The target was an IrrE N-terminal-like domain-containing protein from Bifidobacterium.

Target sequence: MIPITPGMSYERMSDTALAANPQLTIELAILPGDIAGVCCPSLDTILIDQRQTDTRKRCALAHELVHYRHGDDTTSGWAGAKAEHRCRRQTALLLVNPAEYAIAEAMYDGDVYRIAAELDVTTQIIHDWQHILREATAQTEQFV

Starting nanobody, numbered sequentially along the chain: EVQLVESGGGLVQAGGSLRLSCVASGIPLDGYETAWYRQPPGNERDWVATIIFDVTKYADSVKGRFTVSRDNAKNTLYLQMNSLEPEDTATYYCWDKQNQIWGQGTLVTVSS

Here is the predicted structure of the unmutated complex.
């Protein structure tokens, strides 16, 4: 179980993850290019790019914690398409409260940028959440 | 072609220091995981130190005595070894995770 909830700040998320995984280290670093985070499970290490906003840091940390739980190593640049798909799906499920999404979606008439800002996540998280909703709708329609 | 070339090994007295170098050609050592390993005579290859971007990690046996660093302009990985002990005698290898390549090794002999 990944011990984070949608309302956690980066620092509370980090503290909670470290408490649950005594061997884990989570460090801020300057990462090359546009890399937001990396996970090296053999060294029990997560690095998060320190130049990001707090919103981006908390989304990156949640993403790397999902990789860490599954033993995915991203320090060579490739975890695999299946592992990344799983990771993006699970990260959206951790960071988005469905009731709060529904309220924000109605409030902003589907504007992804405003919904993302309201929920304190990146637009990528909102896109991944919407994909999950479309899958659920398609499965419900198959009963008809 | 792609290769890693270690240098700086030699004979040194216990308590002494050496600085090992690993020069990469054909690939950049620009931030992904690179590491030092060592193989004592007649034994398996053991992990020594790793650098991932600007973050370093060390085996317990070398903490406080060895320092890994990287100079991107020279495409070179370094291992500064201080307070050397006879148990540090080994062939030292540079390893690049992204390309899965090893260097040829440089021998370090620490005499008592």

All structures and binding effects described here were predicted by computer rather than measured in a laboratory.

Round 1 made the mutation Asp54→Arg in the nanobody's CDR2. The starting design had no reliable pose, so no contacts could be assigned to the aspartate. The mutation was predicted to worsen binding. The variant was equally hard to place, leaving the effect of this charge reversal unexplained.

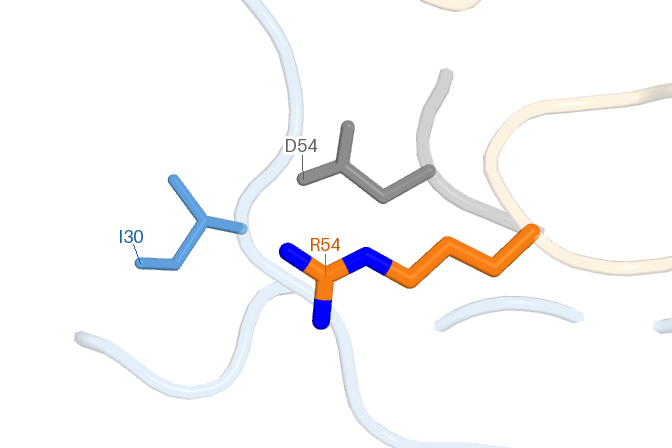
Asp54→Arg with target Ile30, showing the old side chain in gray, the new one in orange and the target in blue. Only one of the repeated predictions is pictured each time, with dashes for its possible hydrogen bonds; the text goes by what most predictions agree on, which may be fewer bonds.

Round 2 tried Val55→Thr + Lys57→Leu, replacing two CDR2 residues with no known partners. The predicted interaction with the target suffered. One site had become more polar and the other had lost its charge, but no dependable pose showed which mattered.

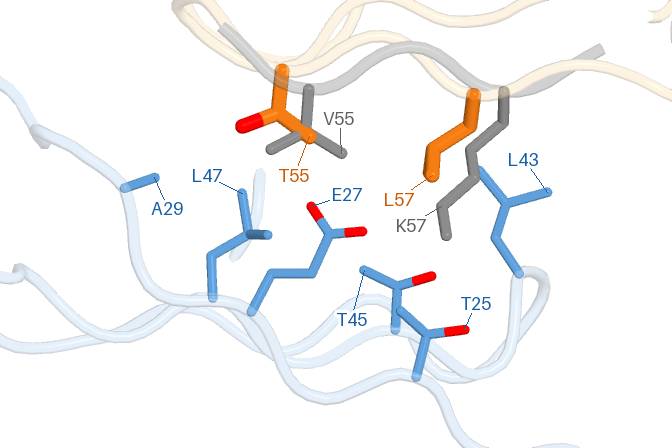
Val55→Thr + Lys57→Leu with target Thr25, Glu27, Ala29, Leu43, Thr45 and Leu47.

Round 3 combined Asp54→Arg + Gln100→Asp, the latter in CDR3, where contacts were also unknown. Set against the running best, still the starting design, the variant's predicted affinity came out behind. Its position on the target remained uncertain.

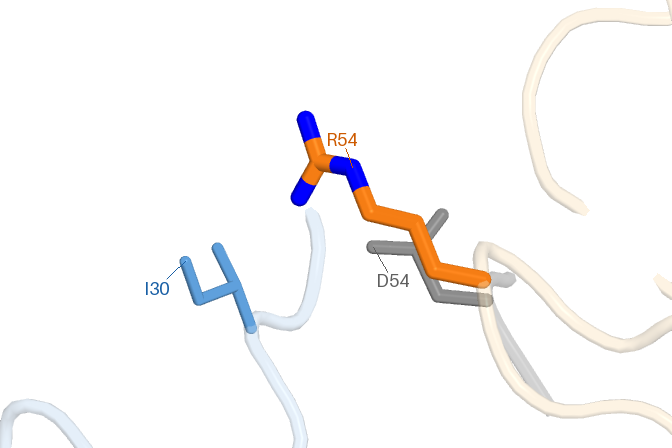
Asp54→Arg with target Ile30.

Round 4 tested Tyr32→Trp + Asp54→Arg, enlarging a CDR1 ring that had no established partner. The pair was predicted to leave binding about the same. No trustworthy pose emerged, and the starting design stayed.

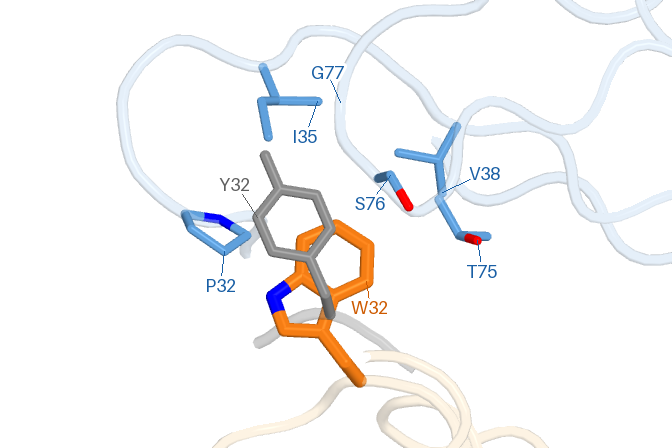
Tyr32→Trp with target Pro32, Ile35, Val38, Thr75, Ser76 and Gly77.

Round 5 made Pro28→Thr, removing a rigid CDR1 residue whose contacts were unknown. The modelled interaction was essentially unaffected. Any added loop flexibility brought no clear docking site, and the mutation was dropped.

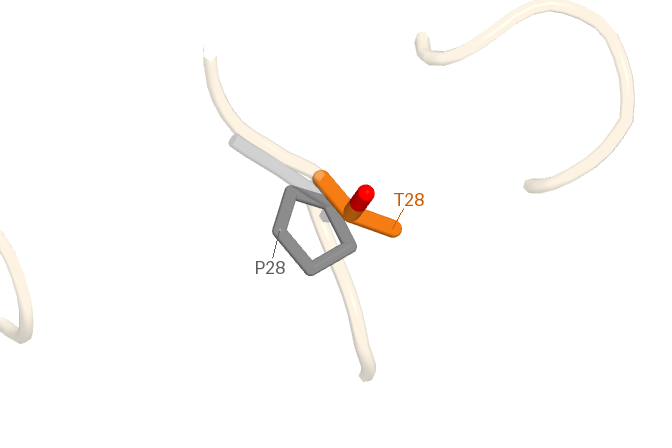
Pro28→Thr, with no target residue near enough to draw.

Round 6 tried Phe53→Ser + Lys57→Arg in CDR2, neither residue having an identifiable partner. Predicted affinity fell behind the running best. Losing an aromatic ring may have removed useful packing surface, but the pose was too uncertain to tell.

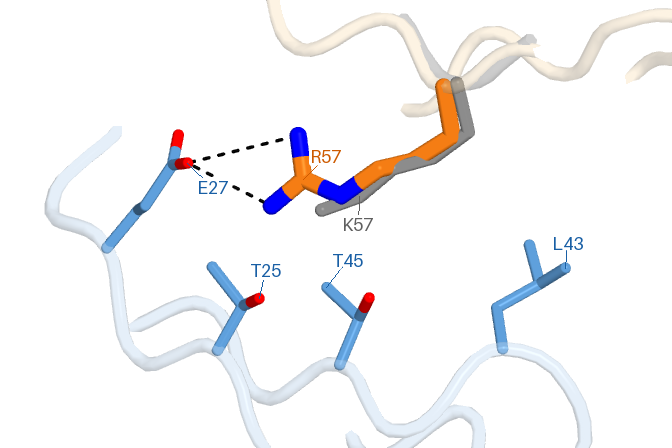
Lys57→Arg with target Thr25, Glu27, Leu43 and Thr45.

Round 7 changed the same unplaced lysine alone, with Lys57→Thr. This was expected to weaken binding. There was still no firm pose, though the isolated mutation suggested that lysine's length or charge was useful.

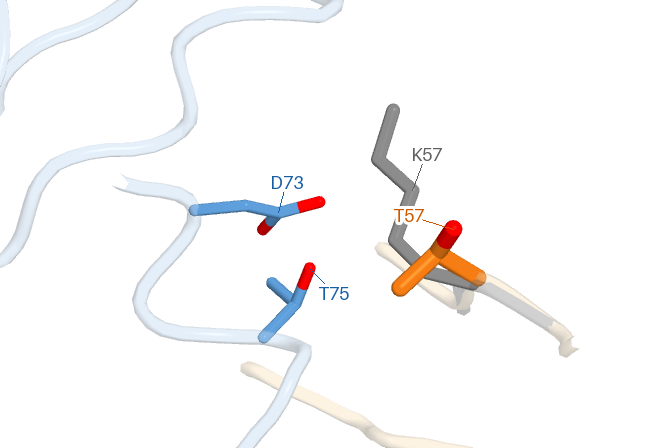
Lys57→Thr with target Asp73 and Thr75, the old binder overlaid on the new pose.

Round 8 made Thr50→Ser + Ile52→Leu at two more CDR2 positions without assignable contacts. The predicted interaction benefited, and the variant became the running best. A credible pose appeared, with Ser50 against target Leu43 and Leu52 against target Leu47 and Thr75. Both mutations removed a branch next to the backbone, which may have let the loop settle onto this largely hydrophobic surface. Neither could be credited alone.

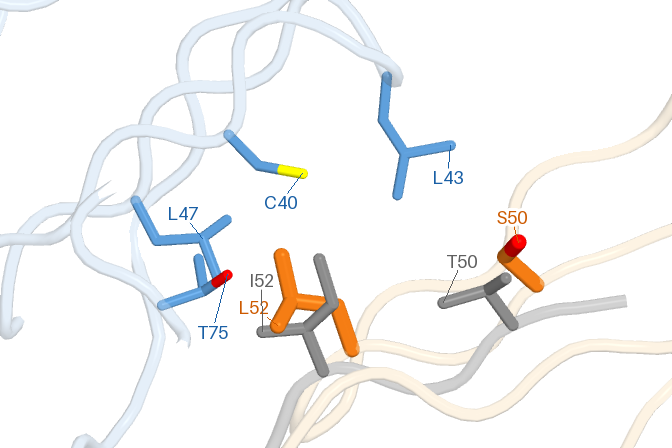
Thr50→Ser + Ile52→Leu with target Cys40, Leu43, Leu47 and Thr75.

Round 9 added Thr34→Ser in CDR1 + Gln100→Asp in CDR3, where neither old residue consistently touched the target. Computed affinity came out about even with the running best, so the pair was not kept. The new residues also stayed clear of the target, and the nanobody's Tyr32 lost contact with target Ser76 at no evident cost.

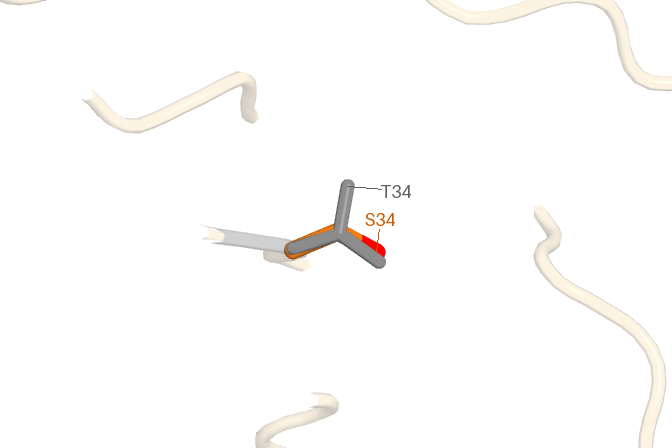
Thr34→Ser, with no target residue within drawing range.

Round 10 tried Tyr32→Ser + Glu33→Phe in CDR1. The tyrosine had rested on target Thr75 and Ser76, and the glutamate on target Leu43. The pair was predicted to worsen binding greatly. The pose became unreliable again, perhaps because serine could not cover the ring's surface, because phenylalanine crowded its neighbors, or both.

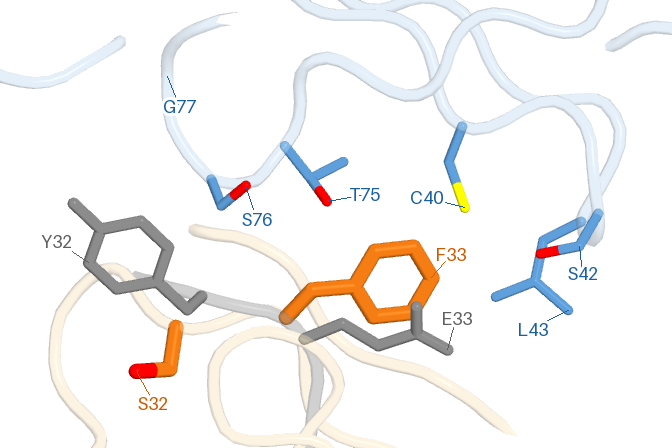
Tyr32→Ser + Glu33→Phe with target Cys40, Ser42, Leu43, Thr75, Ser76 and Gly77.

Round 11 returned to Asp54→Arg, now on the round 8 design, where the aspartate made no lasting contact. The modelled interaction benefited, and the mutation was carried forward. Arg54 hydrogen-bonded to the backbone of target Leu28. The nanobody's Leu52 gained target Leu43 and Thr45, and its Val55 gained target Thr25, while its Tyr32, Trp47 and Phe53 lost target Ser76, Leu43 and Val38, respectively. Arginine's reach probably helped reseat CDR2. The contrast with round 1 suggested that this depended on the mutations at 50 and 52.

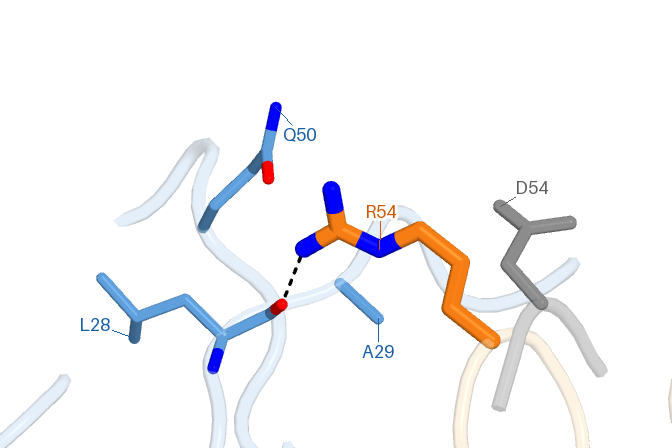
Asp54→Arg with target Leu28, Ala29 and Gln50.

Round 12 tested Phe53→Trp + Gln98→Met. The phenylalanine had nestled against target Leu31, Pro32 and Leu47, while the CDR3 glutamine only grazed target Ser76. Predicted affinity came out far behind the running best. The pose no longer held, plausibly because tryptophan was too large for that hydrophobic site, although the methionine could have contributed.

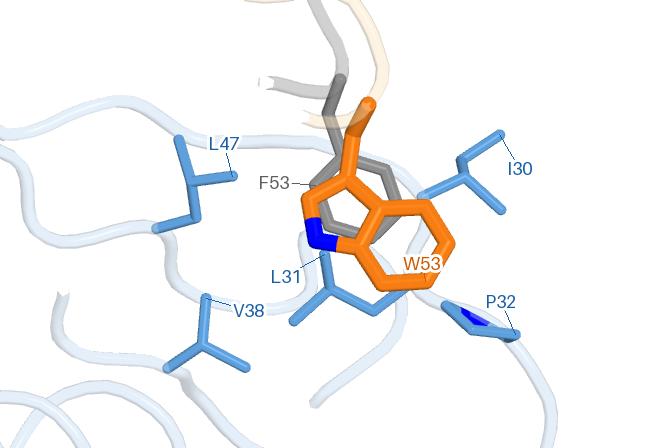
Phe53→Trp with target Ile30, Leu31, Pro32, Val38 and Leu47.

Round 13 made Leu52→Phe + Lys97→Arg. The leucine had lain among target Cys40, Leu43, Thr45, Leu47 and Thr75, and the CDR3 lysine had formed a salt bridge with target Asp73. The pair was predicted to weaken binding sharply. Yet Phe52 kept those neighbors and added target Val38, while Arg97 kept the salt bridge and hydrogen-bonded to target Thr75. The contacts did not explain the loss; strain from the bulkier side chains was one possibility.

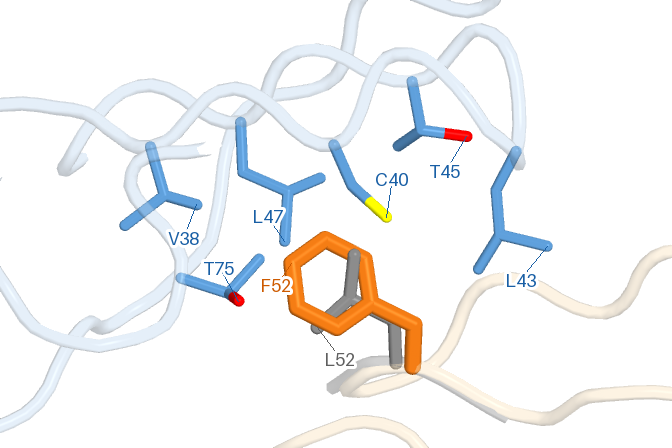
Leu52→Phe with target Val38, Cys40, Leu43, Thr45, Leu47 and Thr75.

Round 14 tried Tyr32→Trp alone, the tyrosine now lying against target Pro32 and Thr75. The predicted interaction benefited, giving a new running best. Trp32 held those contacts and reached target Ile35 and Val38, although the nanobody's Leu52 lost target Thr45. The larger ring probably covered more of this hydrophobic patch, an advantage that may have needed the settled pose missing in round 4.

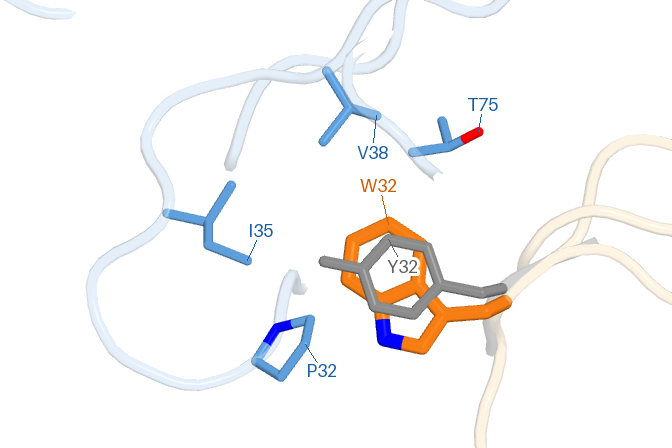
Tyr32→Trp with target Pro32, Ile35, Val38 and Thr75.

Round 15 made Gly31→Glu + Thr34→Ser in CDR1, where neither residue had a regular target partner. Computed affinity came out ahead of the running best, and both mutations were kept. Neither new side chain engaged the target, but the nanobody's Leu52 regained target Thr45 and its Phe53 lost target Pro32. These shifts hardly explained the gain, which may have come indirectly from loop shape.

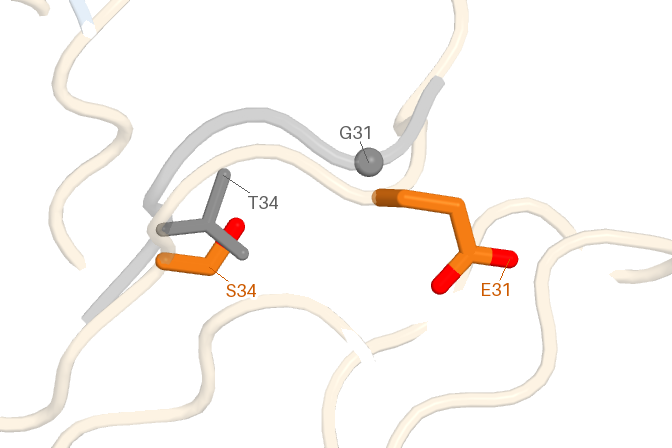
Gly31→Glu + Thr34→Ser, with no target residue close enough to show.

Round 16 tried Leu52→Phe + Arg54→Lys. The leucine had contacted target Leu43, Thr45 and Leu47, and the arginine by then only brushed target Leu28. The pair was predicted to worsen binding. Phe52 added target Cys40 and Thr75, while Lys54 made no persistent contact. As in round 13, a ring at 52 touched more of the target in a poorer design, hinting at crowding, but it was never tested alone.

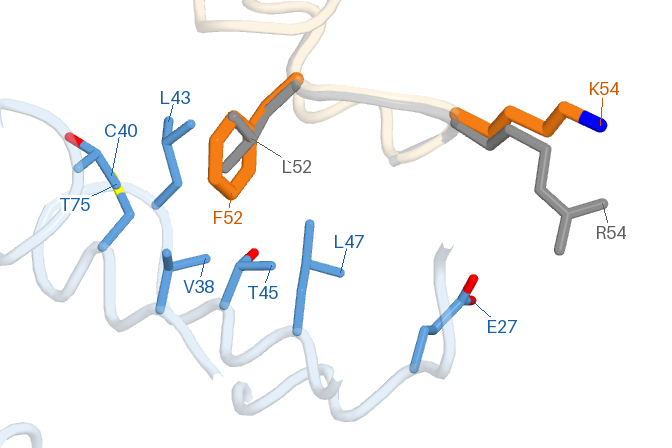
Leu52→Phe + Arg54→Lys with target Glu27, Val38, Cys40, Leu43, Thr45, Leu47 and Thr75.

The best design overall came from round 15 and carried Gly31→Glu + Tyr32→Trp + Thr34→Ser + Thr50→Ser + Ile52→Leu + Asp54→Arg. It was predicted to bind far better than the start, with a confidently modelled interface.

Final sequence: EVQLVESGGGLVQAGGSLRLSCVASGIPLDEWESAWYRQPPGNERDWVASILFRVTKYADSVKGRFTVSRDNAKNTLYLQMNSLEPEDTATYYCWDKQNQIWGQGTLVTVSS

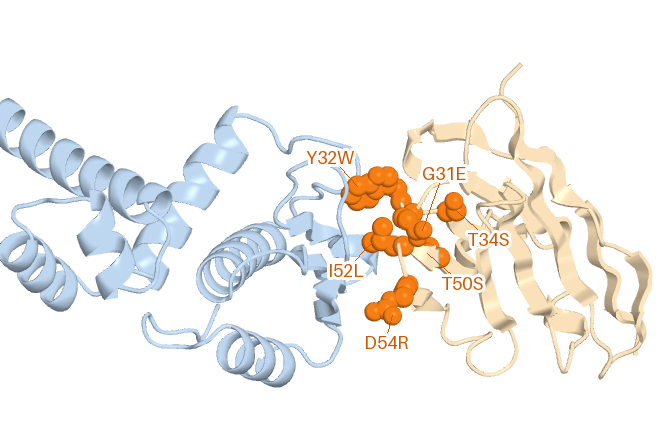
The final complex, with the target pale blue, the nanobody pale orange and side chains that differ from the start as orange spheres.

The predictions favored a hydrophobic core with side chains sized to each site. At nanobody position 32 this meant a large aromatic, tryptophan, over target Pro32, Ile35, Val38 and Thr75. It also meant leucine at 52 on target Leu43, Thr45 and Leu47, phenylalanine at 53 on target Leu31 and Leu47, and valine at 55 on target Thr25, Glu27 and Thr45. The nanobody's small Ser50 and its Glu33 both rested on target Leu43.

Lysines supplied the polar anchors. The nanobody's Lys57 hydrogen-bonded to target Thr25 and the backbone of target Leu43, while its Lys97 formed a salt bridge with target Asp73 and a hydrogen bond with target Thr75. Arginine at 54 was favored once Ser50 and Leu52 were in place.

The predictions argued against shortening Lys57 to threonine. With less certainty, since these mutations came in pairs, they also disfavored serine at 32 or 53, phenylalanine at 33 or 52, tryptophan at 53 and arginine at 97. Extra contacts alone did not ensure better predicted binding.